Nanobody substitutions against a DUF3622 domain-containing protein

A surface rich in arginine and lysine, with nonpolar side chains set among the charges, asks a binder to pair those charges and cover the oily patches at the same time. Such a site, part helix and part strand, lies on the target here, a DUF3622 domain-containing protein from Alteromonadales. Every structure and binding verdict below comes from calculation, with no experiment behind it.

Target sequence: MAQEKKFDYKVIQDGEKWHAEITRRVSARKTSVSKRKKGFESQEAAQQWGKEQLEVFLQNLQERNKRKADKRVVRNELEAKAAEKEEEYKAKRLAARLAAEEDQEQDEE

Starting nanobody: QVQLQESGGGLVQAGGSLTLSCAVSGLTFSEYSMGWFRQAPGKEREFVAAINAYGGDTYYTDSVKGRFTISRDNAKNTVFLQMNSLKPEDTAVYYCAADRLSIDGDLGDEENYDYWGQGTQVTVSS

Numbering is sequential along each chain and follows no antibody scheme. Initially the binder's CDR3 makes most of the contacts. Its Leu101 and Ile103 meet the target's Phe57, while its Asp99, Asp109, Glu111 and Asp114 pair with basic helical residues. In CDR2, Tyr54 lies along a target strand. Each candidate is built from and compared with the incumbent, the best design so far, and substitutions are always in the binder.

1. Tyr54Gln + Asp109Phe is predicted to be strongly deleterious. Tyr54 lies along the target's Val33 to Arg36, hydrogen bonding to the Arg36 backbone, and Asp109 in CDR3 pairs with target Lys68. The candidate gives up an aromatic ring and a salt bridge, and the model cannot place it reliably. Either change could be responsible.

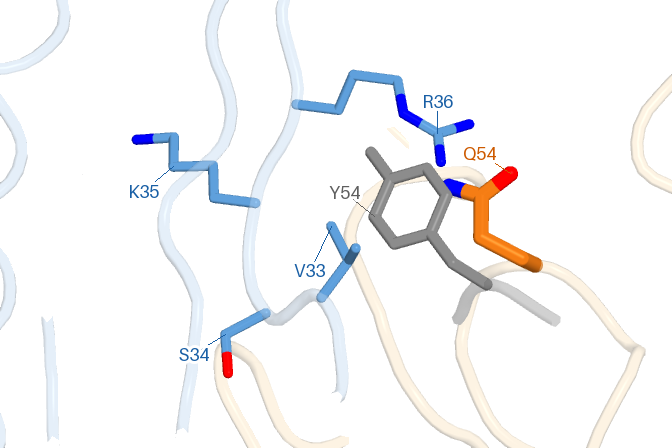
Tyr54Gln laid onto the earlier pose beside target Val33 to Arg36, with the old side chain gray, the new one orange and target residues blue. Throughout, dashed lines are the polar contacts of just the one model drawn; only those that persist from model to model count as bonds in the text.

2. With Arg100Phe + Leu101Arg, the nanobody is far less likely to bind, by the model. Arg100 only grazes the target's Asn60 and Arg64, whereas Leu101 nestles against its Phe57, Asn60, Leu61 and Arg64. No dependable complex emerges. A positive charge in that largely nonpolar spot is a plausible cause, though the pair cannot establish it.

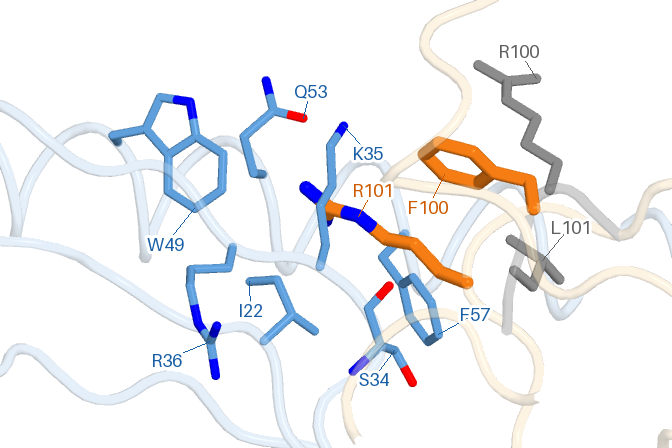
Arg100Phe + Leu101Arg laid onto the earlier pose, near target residues including Lys35, Gln53 and Phe57.

3. Glu31Asp + Asp99Tyr also carries a large predicted penalty. Glu31 in CDR1 merely brushes target Lys35, but Asp99 in CDR3 forms a salt bridge with target Arg64. The binding mode becomes uncertain, perhaps because a bulky, neutral ring replaces that carboxylate.

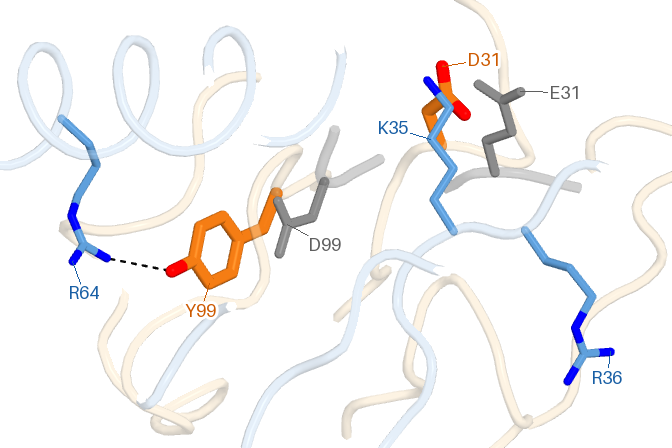
Glu31Asp + Asp99Tyr with target Lys35, Arg36 and Arg64.

4. The model rates Glu31Pro + Leu101Asp as severely deleterious. It finds no settled arrangement for the complex. Proline restricts the CDR1 backbone, and aspartate puts a charge where leucine covered the target's Phe57 and Leu61. Even with Arg64 nearby, shedding water from a carboxylate there may be costly.

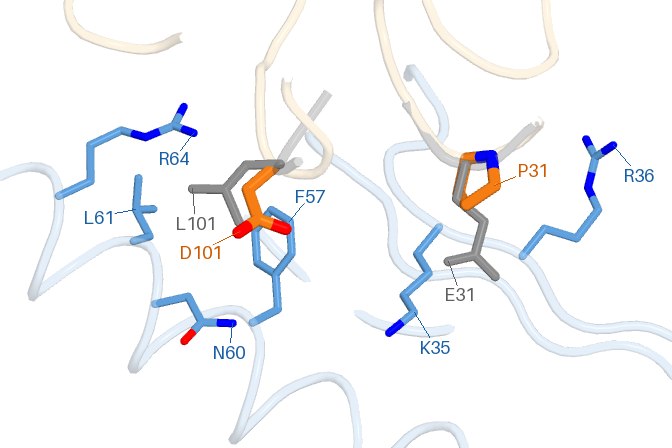
Glu31Pro + Leu101Asp laid onto the earlier pose, with target residues including Lys35, Phe57 and Leu61.

5. Asp99Thr + Asp114Glu makes binding much less likely, by the model. Both CDR3 aspartates pair with target Arg64 in the incumbent. Threonine removes one charge and glutamate extends the other by a methylene, which together may upset that arrangement. The candidate's position on the target is left unresolved.

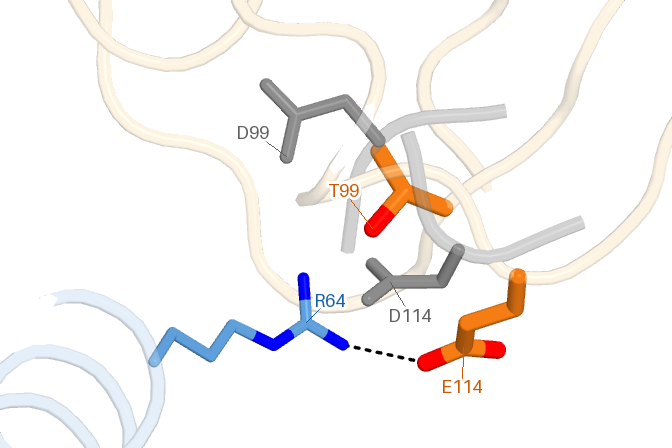
Asp99Thr + Asp114Glu with target Arg64.

6. Gly55Asp + Asp106Glu is predicted to be beneficial and becomes the incumbent. Neither position, in CDR2 and CDR3 respectively, touches the target consistently before or after, so the contacts do not explain the gain. Extra negative charge near a basic site could help, as could a change in loop shape.

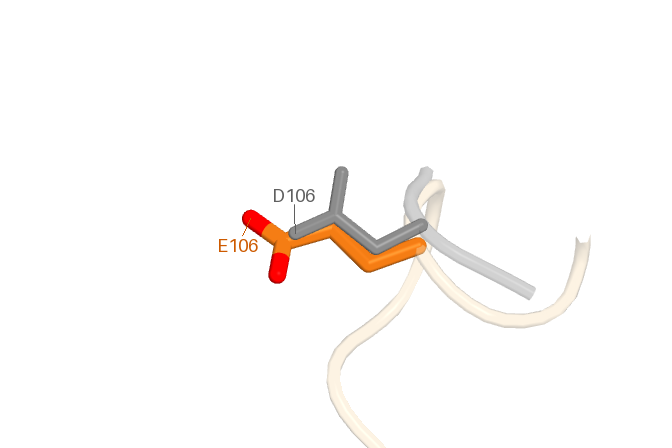
Asp106Glu, with no target residue close enough to be drawn.

7. Leu101Arg, on its own, is predicted to be highly deleterious. Leucine's fit against the target's Phe57, Asn60, Leu61 and Arg64 gives way to a complex the model cannot define. This substitution could therefore account for candidate 2 by itself. Arginine presumably suffers from being longer, charged and close to Arg64.

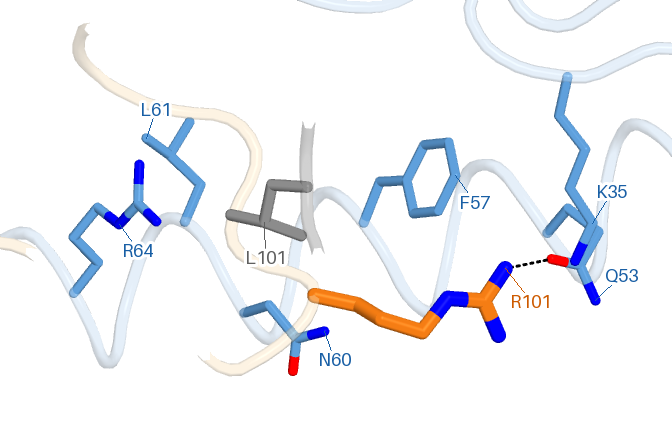
Leu101Arg among target residues including Phe57, Asn60, Leu61 and Arg64.

8. Glu31Gln comes out as neutral in the prediction, and the incumbent stays. Glutamine skims target Lys35 just as glutamate does, suggesting that the charge at this edge of the interface contributes little.

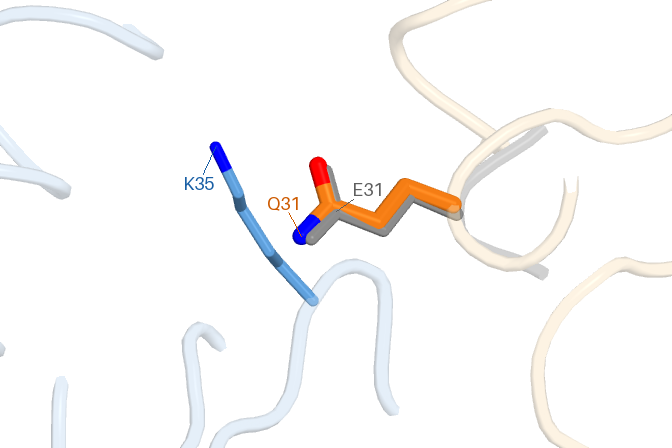
Glu31Gln beside target Lys35.

9. For Tyr54Trp + Leu101Thr, the predicted effect is strongly deleterious. Tryptophan enlarges the ring lying along target Val33 to Arg36, while threonine offers the target's Phe57 and Leu61 a shorter, more polar partner. No trustworthy docking results, and the two effects cannot be separated.

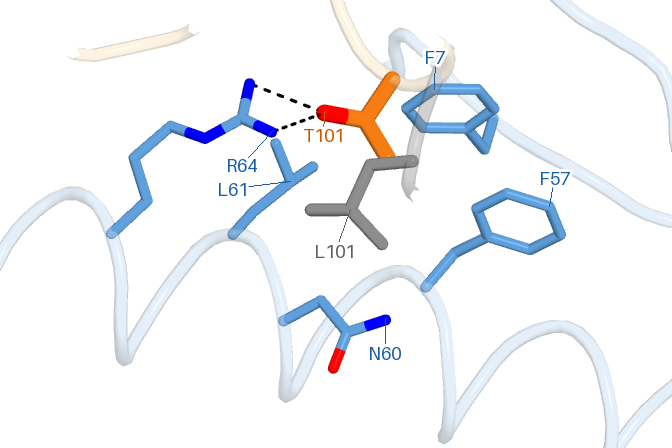
Leu101Thr with target Phe7, Phe57, Asn60, Leu61 and Arg64.

10. Tyr54Trp + Arg100Val is much less likely to bind, by the model. In this incumbent, Arg100 rests against target Asn60 and hydrogen bonds to it, a bond that valine's side chain cannot make. The complex is again poorly defined. Tryptophan's presence in both this candidate and the last hints at crowding against the strand, without proving it.

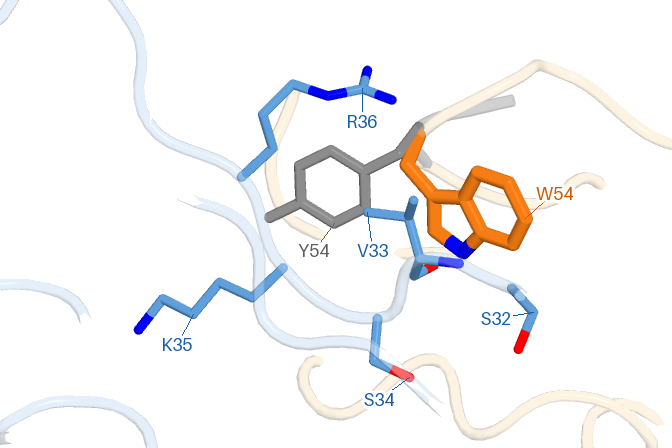
Tyr54Trp laid onto the earlier pose alongside target Ser32 to Arg36.

11. Tyr54Val is predicted to be beneficial, and it joins Asp55 and Glu106 in the incumbent. Valine keeps contact with the target's Val33 and Ser34 but gives up Lys35, Arg36 and the hydrogen bond to Arg36. Those losses do not explain an improvement. Perhaps a compact nonpolar side chain lets CDR2 settle more easily against the strand.

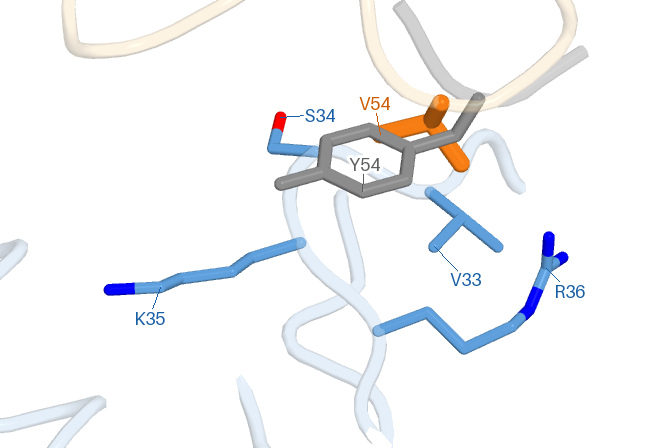
Tyr54Val alongside target Val33 to Arg36.

12. Asp104Ser + Tyr113Ile, both in CDR3, is predicted to be deleterious. Serine preserves the backbone hydrogen bond to target Arg24 but loses aspartate's contact with target Ser32. Position 113 hardly reaches target Arg67 with either side chain. Elsewhere, the salt bridge from binder Asp109 to target Lys68 disappears, so the cost may be spread across the loop.

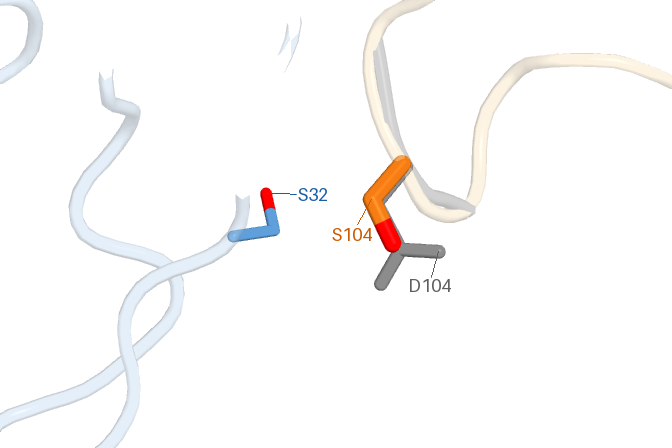
Asp104Ser beside target Ser32.

13. Leu101Phe alone sharply lowers the likelihood of binding, by the model. The candidate has no reliable placement, even though the side chain remains nonpolar. The space bounded by the target's Phe57, Asn60, Leu61 and Arg64 seems to select for shape too, favoring branched leucine over a larger, flat ring.

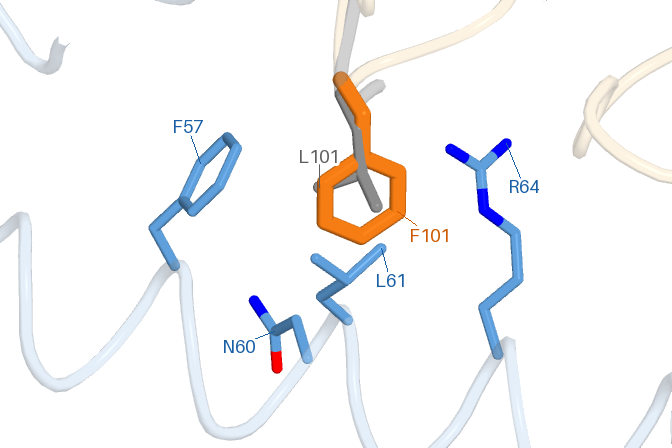
Leu101Phe with target Phe57, Asn60, Leu61 and Arg64.

14. Leu101His + Ser102Phe is predicted to be deleterious by a wide margin. Histidine touches target Phe57 and hydrogen bonds to Asn60, but loses Leu61 and Arg64. Phe102 keeps the backbone bond to target Ser34 and leans against that residue. Meanwhile, binder Arg100 comes close to the like charge of target Lys35, and binder Asp114 loses its salt bridge to Arg64. The new contacts apparently cannot offset these changes.

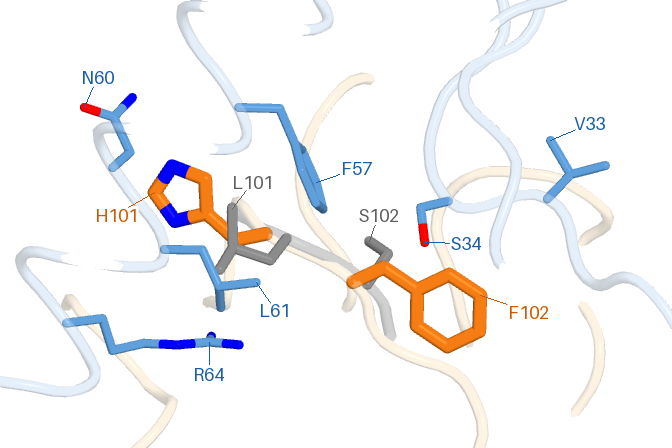
Leu101His + Ser102Phe with target residues including Ser34, Phe57 and Asn60.

15. A large drop in predicted binding follows Asp99Gln + Asn112Ser. Asp99 pairs with target Arg64, while Asn112 in CDR3 lies against that arginine and hydrogen bonds to both it and target Lys68. Neutralizing one residue and shortening the other probably loosens the hold on the helix, and the model reaches no firm structure for the complex.

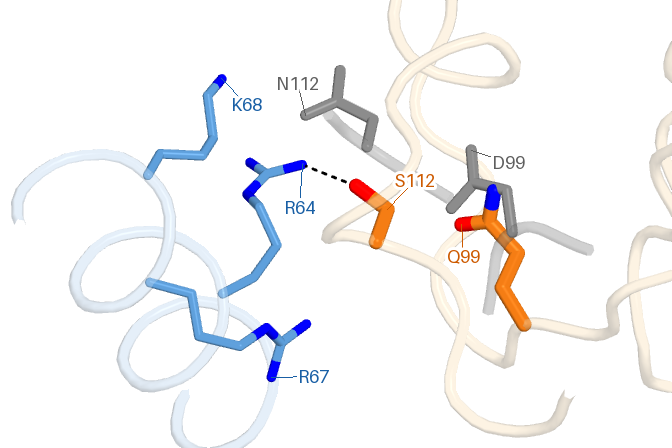
Asp99Gln + Asn112Ser with target Arg64, Arg67 and Lys68.

16. Ile103Met + Glu106Tyr is far less likely to bind, by the model. Ile103 sits against the target's Phe7, Arg24 and Phe57, and Glu106 has a salt bridge to Arg24 in the current incumbent. Trading a branched side chain for a flexible one while removing that charge leaves the docking uncertain. Either could be at fault.

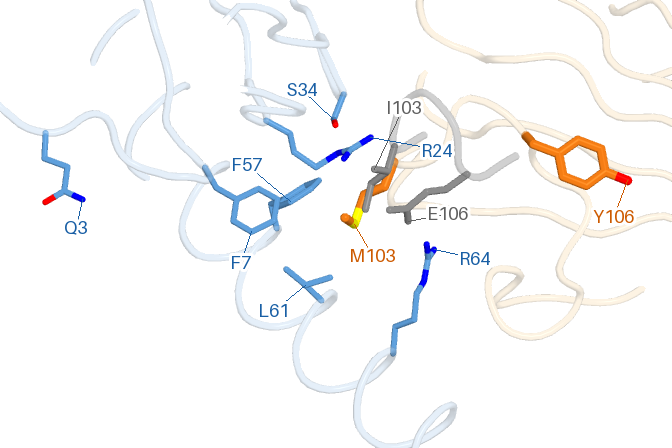
Ile103Met + Glu106Tyr with target residues including Phe7, Arg24, Phe57 and Arg64.

17. Asp99Glu + Ser102Ala is predicted to be strongly deleterious. Glutamate retains the charge that pairs with target Arg64, and alanine could in principle keep serine's backbone bond to target Ser34, yet no credible complex forms. The contacts give no clear reason, although side-chain length or the serine hydroxyl may matter to the loop's shape.

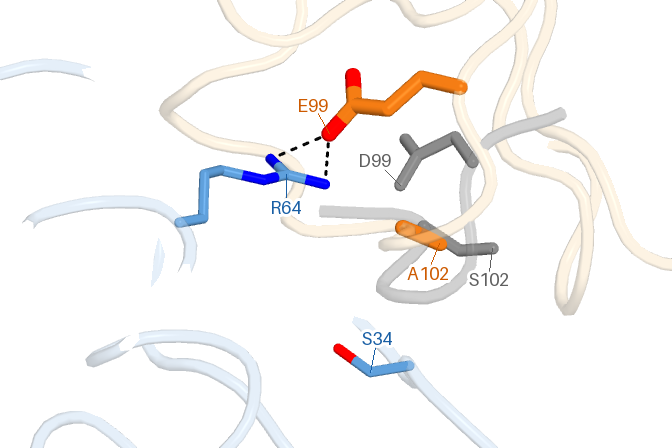
Asp99Glu + Ser102Ala with target Ser34 and Arg64.

18. Arg100Trp + Asp104Tyr is more likely to bind, by the model, and becomes the incumbent. Where arginine touched only target Asn60, tryptophan spans Lys35, Gln53, Val56, Phe57 and Asn60, and adds a backbone hydrogen bond to Lys35. Tyr104 keeps the backbone bond to target Arg24 and extends its contact from Ser32 to Val26 and Lys30. Broader coverage probably drives the gain, though neither ring is tested alone. Elsewhere, binder Glu31 and Val54 engage Lys35, and Glu106 pairs with Arg64. Binder Asp99 loses its salt bridge and Asn112 its backbone bond to Arg64, while Ile103 parts from Arg24.

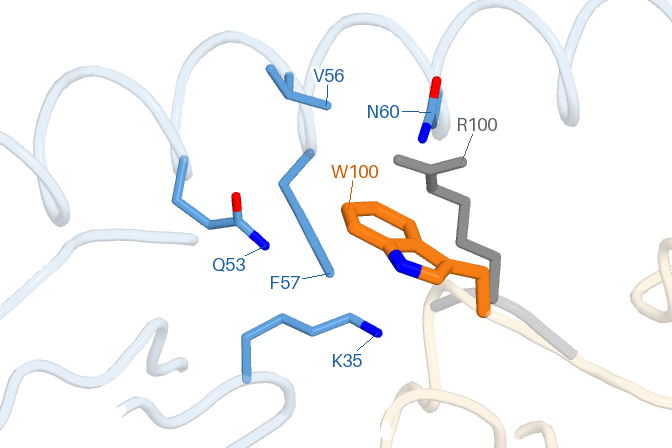
Arg100Trp with target Lys35, Gln53, Val56, Phe57 and Asn60.

19. Tyr104Leu + Asp109Tyr incurs a heavy predicted penalty. It removes both the ring covering the target's Val26, Lys30 and Ser32 and the carboxylate paired with its Lys68, and the model no longer finds a convincing complex. As in candidate 1, an aromatic residue at 109 accompanies the loss, but never in isolation.

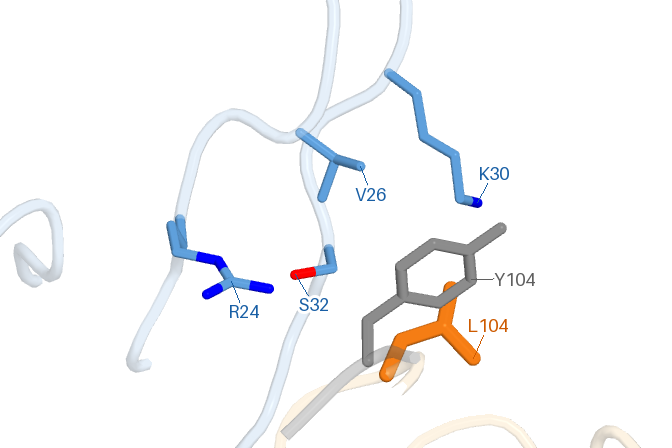
Tyr104Leu laid onto the earlier pose, with target Arg24, Val26, Lys30 and Ser32.

The best design overall is candidate 18, carrying Tyr54Val + Gly55Asp + Arg100Trp + Asp104Tyr + Asp106Glu. By the model it is far more likely to bind than the starting nanobody, and its interface is predicted with confidence.

Final nanobody: QVQLQESGGGLVQAGGSLTLSCAVSGLTFSEYSMGWFRQAPGKEREFVAAINAVDGDTYYTDSVKGRFTISRDNAKNTVFLQMNSLKPEDTAVYYCAADWLSIYGELGDEENYDYWGQGTQVTVSS

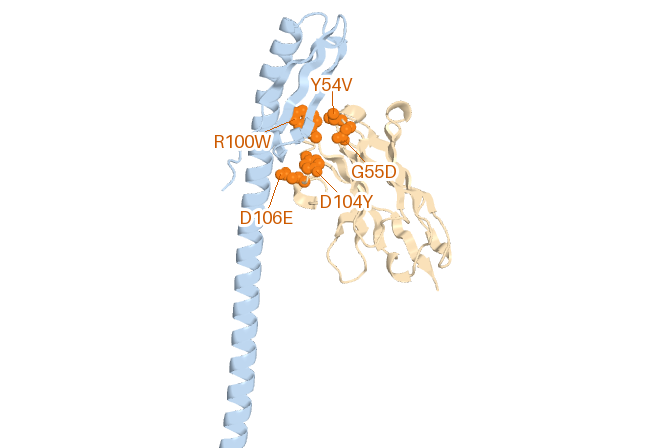
The final complex, with the target pale blue, the binder pale orange and side chains that differ from the start as orange spheres.

For this target, the predictions favor a CDR3 with a nonpolar center and acidic residues along the helix. Leu101 has the clearest support, filling the space by the target's Phe57 and Leu61, with Ile103 against Phe7 and Phe57. Large aromatics are favored as a pair, Trp100 bridging strand and helix and Tyr104 covering Val26, Lys30 and Ser32. Backbone hydrogen bonds link binder positions 31 and 100 to Lys35, 102 to Ser34 and 104 to Arg24. In CDR2, compact valine is preferred to tyrosine at 54.

Along the helix, the favored design pairs binder Glu106 with Arg64, Asp114 with Arg67, Asp109 with Lys68 and Glu111 with Arg75, while Asn112 hydrogen bonds to Arg64 and Lys68. The predictions argue most directly against arginine or phenylalanine at 101. They also discourage replacing Asp109 or Asp99, with less certainty, since both are only ever changed alongside another residue and Asp99 has no salt bridge to the target in the final complex.